# A nanobody against PHIKZ186: side chains at the interface

The target is PHIKZ186, a protein of bacteriophage phiKZ. Its binding site is a face of beta strands bordered by loops and a helical segment.

Target sequence: MSIETTKKFIETHNLNEKVSMSDAGVFEIPDGLFEEVVLQPAGVTAEQYAQVHEGAGQLAAAVSYVFAEKAAPYMKENESIAELGYSYNAGGATVSGIIDRSGALVTVVDTKYKSSAMTDVVESVASFFEDVNS

Starting nanobody (VHH) sequence: EVQLVESGGGLVQPGGSLRLSCAASGRTSSILLMGWFRQAPGQEREFVALISWSGRFTDYSDSAKGRFTISRDNAKNTVYLQMNSLKPEDTGVYFCAAATRREKYLSYWGQGTQVTVSS

Modelled complex:
Amino acid sequence: MSIETTKKFIETHNLNEKVSMSDAGVFEIPDGLFEEVVLQPAGVTAEQYAQVHEGAGQLAAAVSYVFAEKAAPYMKENESIAELGYSYNAGGATVSGIIDRSGALVTVVDTKYKSSAMTDVVESVASFFEDVNS
Amino acid sequence: EVQLVESGGGLVQPGGSLRLSCAASGRTSSILLMGWFRQAPGQEREFVALISWSGRFTDYSDSAKGRFTISRDNAKNTVYLQMNSLKPEDTGVYFCAAATRREKYLSYWGQGTQVTVSS
Repeated sequence: MSIETTKKFIETHNLNEKVSMSDAGVFEIPDGLFEEVVLQPAGVTAEQYAQVHEGAGQLAAAVSYVFAEKAAPYMKENESIAELGYSYNAGGATVSGIIDRSGALVTVVDTKYKSSAMTDVVESVASFFEDVNS
Repeated sequence: EVQLVESGGGLVQPGGSLRLSCAASGRTSSILLMGWFRQAPGQEREFVALISWSGRFTDYSDSAKGRFTISRDNAKNTVYLQMNSLKPEDTGVYFCAAATRREKYLSYWGQGTQVTVSS
């Protein structure tokens, strides 16, 4: 199942420790994360994106999942915040996401990196937000 | 539903500028984000810029950073793409897209507007 694969990807790469939500509500993604997690393990450059399409899609899904998981408590504690967003560079492409207080996650991913794992994440993360507006 | 209509495309010389507009109508209060994409002949559609419904969050592709600016006029339900320092590589059909809270995907697309950068 794609969510279980996404969770294993998060665990394997320690993404919960590598990415973080700051006190100011900025989701901080370290420079070079795509290179470290996708390119270096595959032994390729960003120009060879066809060879890393699956890994790029898995990273995008994983980052989106962690983002949503950390965004929910932030928004619960900061009731005036209507939405949060993130972005990172993936070999010259941009991956971005926006989530609102209901847990509606929309992502914008360069089409060459889009994957079914992202769809499963978009549909799954609302459960993190069940208590955000209570 | 949401309807999107792009305008502002045209023929421009390298180094020139254009401002694209995307007017949204219908159930615009449901919009979560809007963005711009472009497609050159024989290529996949690629991301250019996005803006959140509130205007609080924006992001750009690497090719757009420093040259393009996305903005929103809340009173007109319109999103703009200001394109400066245009290059031949920017040639293509530019599409406006929107995602709503209900669909959670970029489900609404305009017809596109042609931008041609050539001498």

Numbering is sequential along each chain and follows no antibody scheme. All structures and binding changes here are computed, not measured.

At the start, binder L32, L33, F37, F47, L50, F57 and A99 cover a hydrophobic patch centred on target I98, V106 and V108. Around it, binder S52 and S54 hydrogen-bond to target E83, binder D59 to target S87 and S96, and binder D62 to target N89. Each variant makes replacements in the parent, the best binder so far.

## CDR2, CDR3 and the strand face

Replacing F with Y at position 57 and R with S at position 101 is predicted to compromise affinity severely. In the parent, F57 rests against target G85, Y86 and I98, while R101 forms a salt bridge with target D100. The variant cannot be placed reliably on the target. Burying a hydroxyl or losing the charge pair could each be responsible.

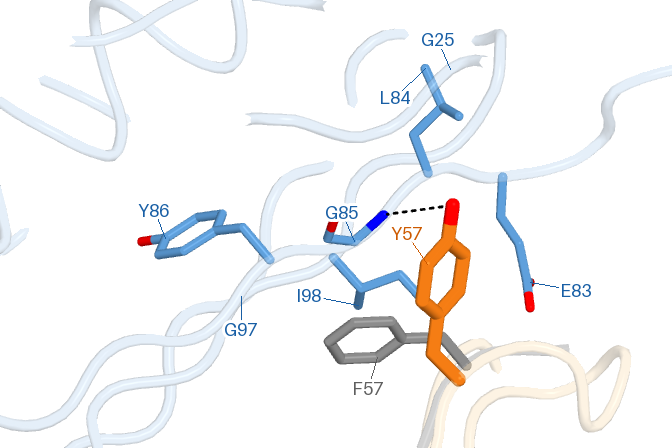
F to Y at position 57 near target G85, Y86 and I98, with the old side chain gray, the new one orange and target residues blue. Throughout, dashed lines are the polar contacts of just the one model drawn; the text goes by what most predictions agree on, which may be fewer bonds.

The variant with R to H at position 56 and L to R at position 106 is predicted to associate far less readily than the parent. Binder R56 only grazes target I81 and E83, as binder L106 does target V108, yet no dependable binding arrangement emerges once both are replaced. A charge beside the hydrophobic patch may be costly, though such light contacts explain little.

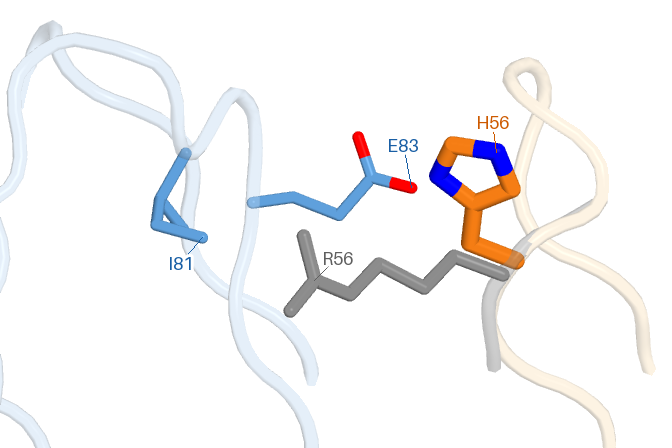
R to H at position 56, beside target I81 and E83.

There is reason to expect that L to I at position 33 with L to E at position 50 makes binding much weaker. Binder L33 lies against target I98 and V106, and binder L50 against target V108; where their replacements sit is uncertain. A carboxylate is hard to bury against valine, although the different branching of isoleucine may also matter.

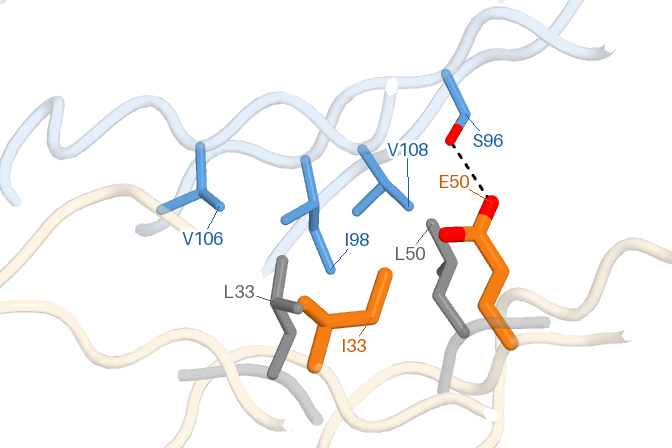
L to I at position 33 and L to E at position 50, with target I98, V106 and V108.

For D to T at position 59, predicted binding improves, and this variant becomes the parent. Binder D59 hydrogen-bonds to target S87 and S96. T59 keeps only the bond to S87, while binder L50 gains contact with target I98. A neutral hydroxyl plausibly supplies the useful bond at a lower cost of shedding water.

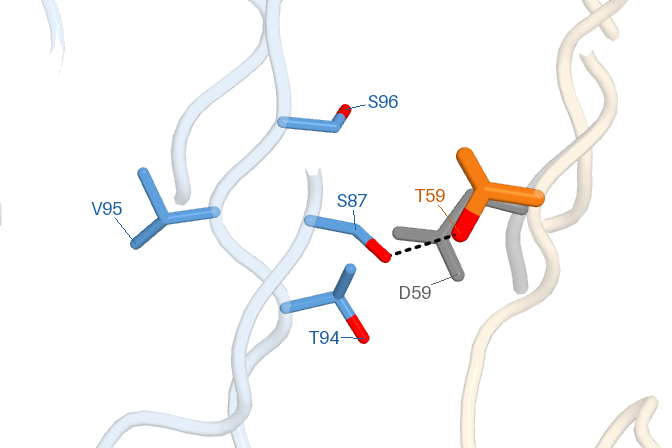
D to T at position 59, with target S87, T94 and S96.

## CDR1 and the edges of the patch

Replacing L with W at position 32 and L with F at position 33 is predicted to reduce affinity sharply. In the parent, L32 contacts target D100 and A104, and L33 contacts target I98 and V106. With both rings present, the complex cannot be modelled with confidence, which may reflect too much bulk against the strands.

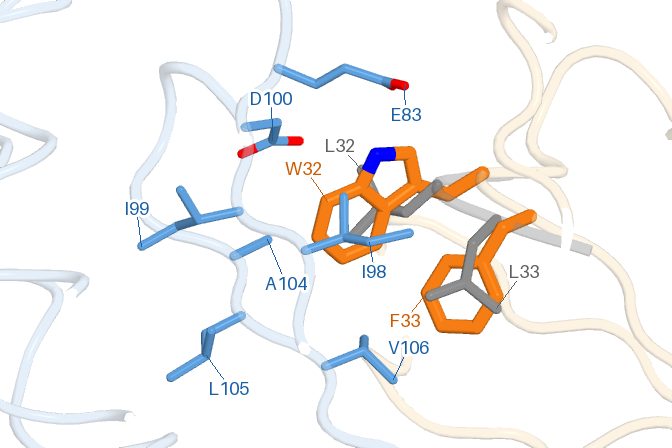
L to W at position 32 and L to F at position 33, with target I98, D100, A104 and V106.

With R to L at position 56 and R to P at position 101, the binder is expected to associate much less readily than the parent. Position 56 gives up its packing on target I81 and only brushes E83. Binder P101 loses the salt bridge to target D100 and scarcely reaches A104, while binder L32, L50 and S52 each shed some packing. Proline may distort CDR3, but its effect is not isolated.

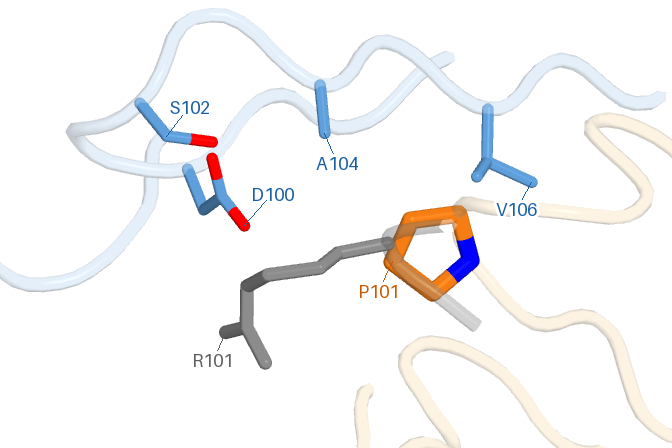
R to P at position 101, near target D100, A104 and V106.

There is reason to expect that R to W at position 56 with E to D at position 103 strengthens binding, and both are carried forward. Binder W56 packs against target I81, as the arginine does. Binder D103 lightly touches target L105 and V106, where E103 has no steady contact.

Elsewhere, binder L32 moves from target A104 toward E83 and I98, and binder K104 trades contact with target A104 for a backbone-to-backbone hydrogen bond with T107. The indole may suit the nonpolar loop residue, or the shorter acid may settle CDR3 against the strand.

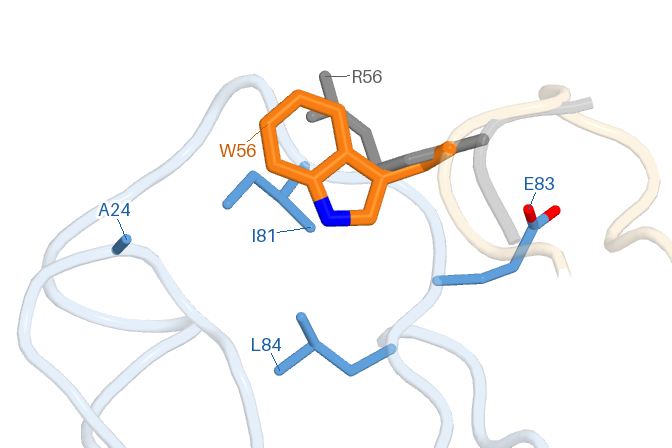
R to W at position 56, with target I81, E83 and L84.

## CDR3 along the strand and helix

For K to T at position 104 with L to I at position 106, computed binding improves, making this the new parent. Binder K104 contacts target T119 and V122 and forms a salt bridge with E123. T104 instead lies against target M118 and V122, keeping the backbone bond to T107. Binder I106 covers target V108, as the leucine does.

Binder W56 also spreads onto target S80 and A82, and binder R101 shifts from target D100 to A104. Both new residues are beta-branched and favor an extended backbone, which may support strand pairing enough to outweigh the lost charge interactions.

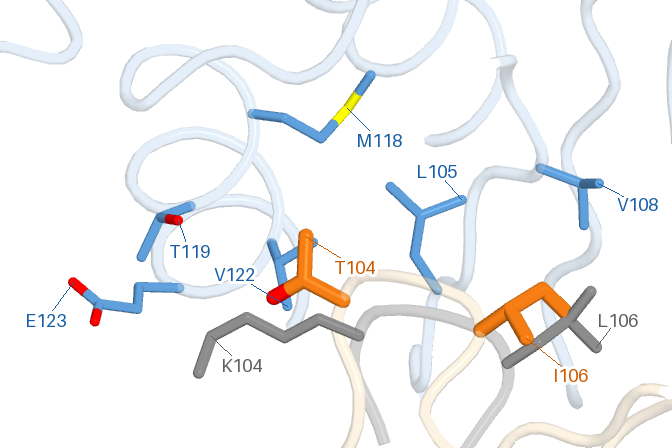
K to T at position 104 and L to I at position 106, with target V108, M118, V122 and E123.

Replacing L with N at position 32 and Y with T at position 105 is predicted to cost a great deal of affinity. Binder N32 retains target V106 but loses I98 and D100. Binder Y105 lies across target T107, V109, K114 and M118 and hydrogen-bonds to the S115 backbone, whereas T105 bonds to the backbone of target T107 and V109. Binder D103 gains bonds to target T107, but binder L33, F37 and F47 lose hydrophobic contacts. The new hydrogen bonds apparently cannot repay the lost packing.

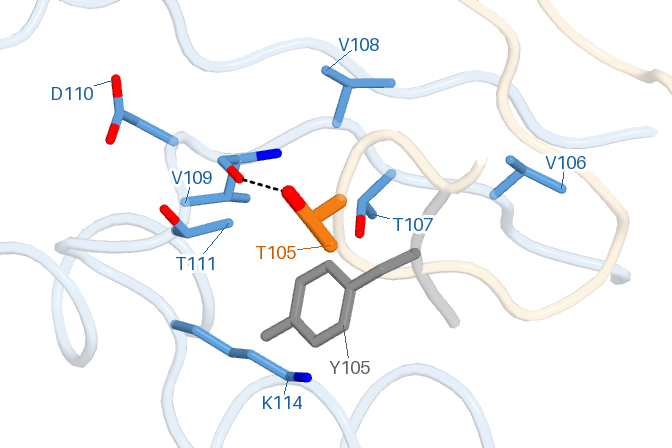
Y to T at position 105, with target T107, V109 and K114.

## The central patch and its surrounding loops

The variant with L to F at position 32 and S to L at position 52 is modelled as associating far less readily than the parent. Binder L32 contacts target I98, D100 and V106, while binder S52 sits against target I98 and hydrogen-bonds to E83. The variant has no trustworthy placement. Leucine cannot make the serine's bond, and either larger side chain could crowd target I98.

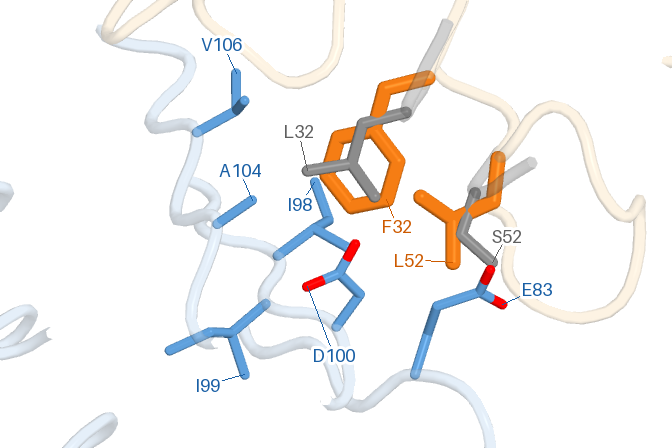
L to F at position 32 and S to L at position 52, with target E83, I98, D100 and V106.

There is reason to expect that D to N at position 103 makes binding much weaker. Both side chains merely skim target L105 and V106, so the contacts do not explain the loss. Because the two are similar in shape, the negative charge may matter, perhaps for the conformation of CDR3.

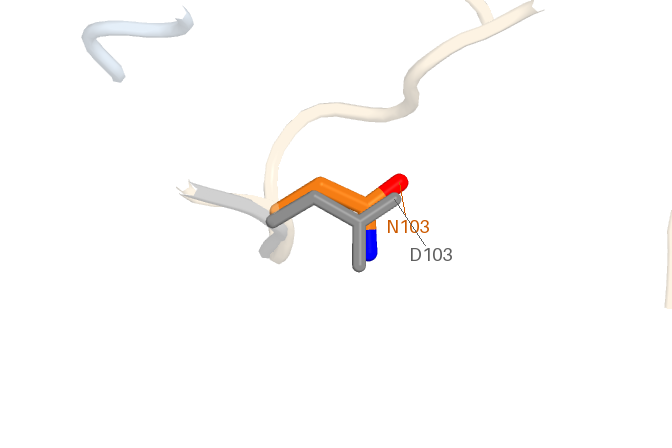
D to N at position 103, with no target residue close enough to be drawn.

For L to F at position 33, predicted binding is weakened relative to the parent. The ring reaches the same target residues, I98, V106 and V108. However, binder S52 loses target I98, binder T104 loses target M118, and binder E44 approaches the like charge of target D110. The extra bulk seems to shift how the nanobody sits.

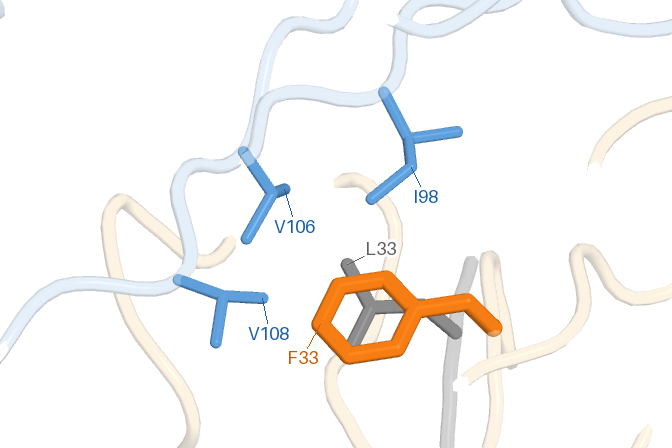
L to F at position 33, with target I98, V106 and V108.

Replacing L with W at position 33 is predicted to compromise affinity heavily. Target I98, V106 and V108 remain in contact, but binder W56, Y105 and I106 lose their packing on target A82, T107 and V108, respectively. An added hydrogen bond from the binder T104 backbone to target T107 does not compensate. The decline from leucine through phenylalanine to tryptophan suggests a size limit.

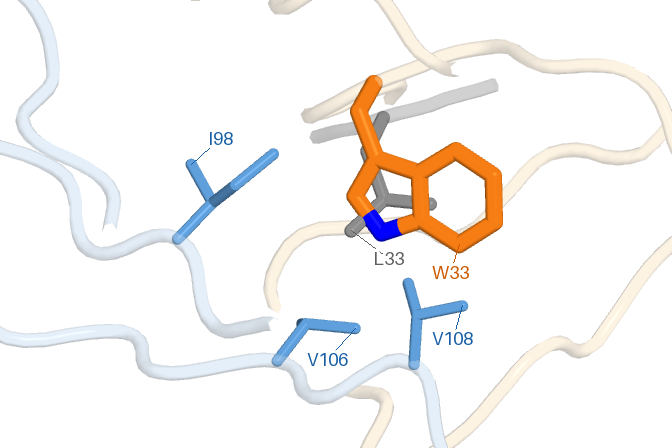
L to W at position 33, with target I98, V106 and V108.

## The CDR2 and CDR3 flanks

With W to H at position 53, the binder is predicted to associate about as readily as the parent, which is retained. Either ring makes only glancing contact with target E83, and binder W56 loses its contact with target S80. Position 53 appears to contribute little directly.

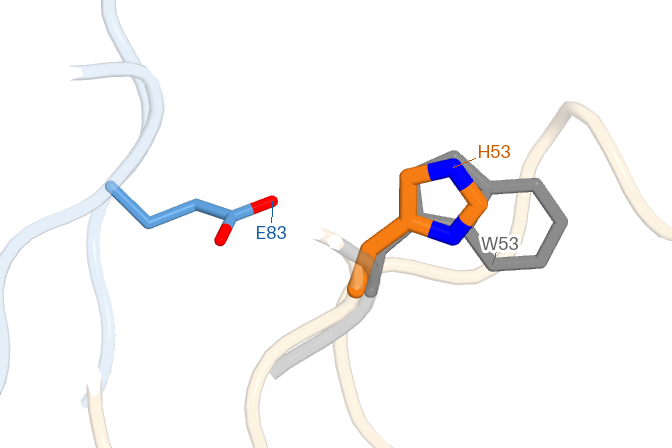
W to H at position 53, beside target E83.

There is reason to expect that D to N at position 103 with I to L at position 106 greatly weakens binding. Binder N103 still skims target L105 and V106, and binder L106 still covers target V108. Binder T104 gains a bond to target T107, but binder L32, F47 and W56 lose target I98, V108 and S80, respectively. The asparagine alone produces a large predicted loss, so the leucine need not be at fault.

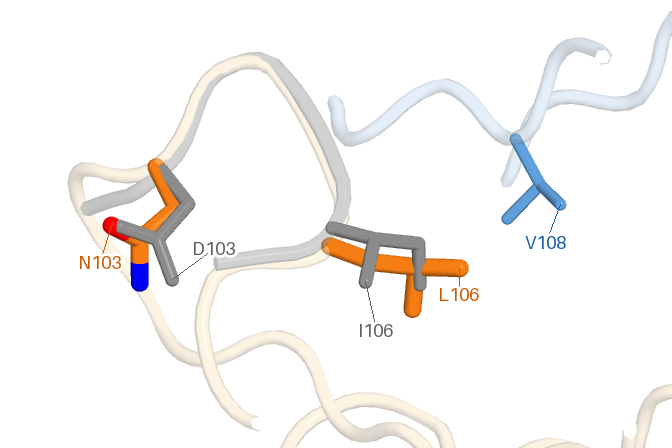
I to L at position 106 and D to N at position 103, with target V108.

For W to R at position 56 with T to P at position 104, computed binding falls far below that of the parent. Binder W56 lies along target S80 through E83, whereas arginine makes only fleeting contacts nearby. Binder P104 keeps backbone bonding to target T107 and contact with V122, but loses M118. Binder L32, L50 and S52 all lose their packing on target I98, suggesting that changes at the flanks can loosen the centre.

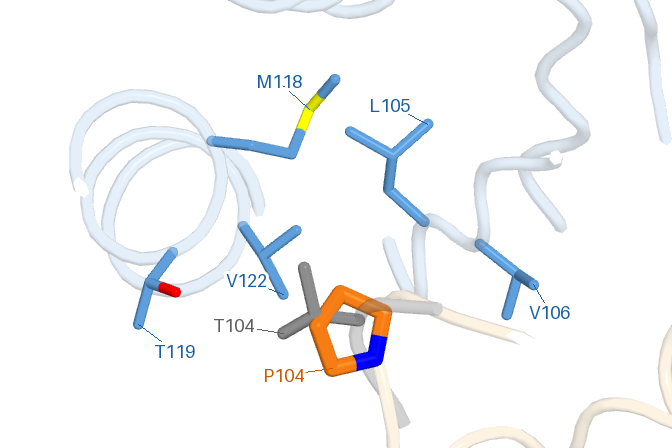
T to P at position 104, with target M118, T119 and V122.

## The whole interface

The best design carries R to W at position 56, D to T at position 59, E to D at position 103, K to T at position 104 and L to I at position 106. It is predicted to bind far better than the start, and its interface is modelled with confidence.

Final sequence: EVQLVESGGGLVQPGGSLRLSCAASGRTSSILLMGWFRQAPGQEREFVALISWSGWFTTYSDSAKGRFTISRDNAKNTVYLQMNSLKPEDTGVYFCAAATRRDTYISYWGQGTQVTVSS

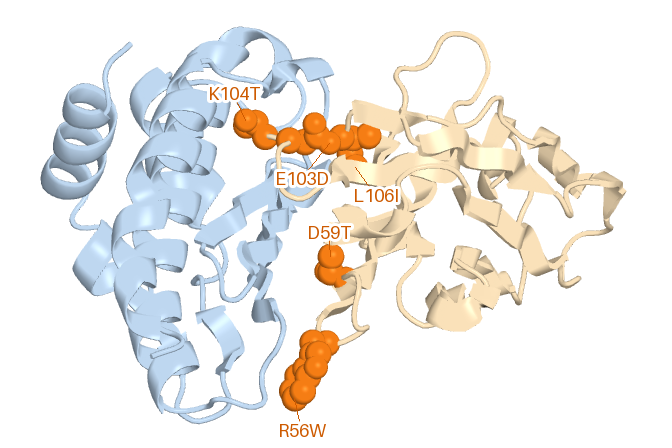
The final complex, with the target pale blue, the binder pale orange and side chains that differ from the start as orange spheres.

The predictions favor close hydrophobic cover of target I98, V106 and V108, supplied by binder leucines at 32, 33 and 50 and phenylalanines at 37, 47 and 57. Around this core, they favor small polar partners: binder S52 and S54 for target E83, and binder T59 for target S87. Binder D62, never varied, bonds to target N89.

On the flanks, they favor a broad ring at binder 56, aspartate at 103, beta-branched residues at 104 and 106, and tyrosine at 105 reaching toward the target helix. Apart from aspartate over asparagine at 103, these flank preferences rest on paired replacements.

The predictions argue against aromatic bulk at binder 33 and asparagine at 103. Less certainly, they disfavor large or polar residues at 32, charge at 50 or 106, bulk at 52, proline at 101 or 104, and hydrogen bonds gained at the expense of hydrophobic packing.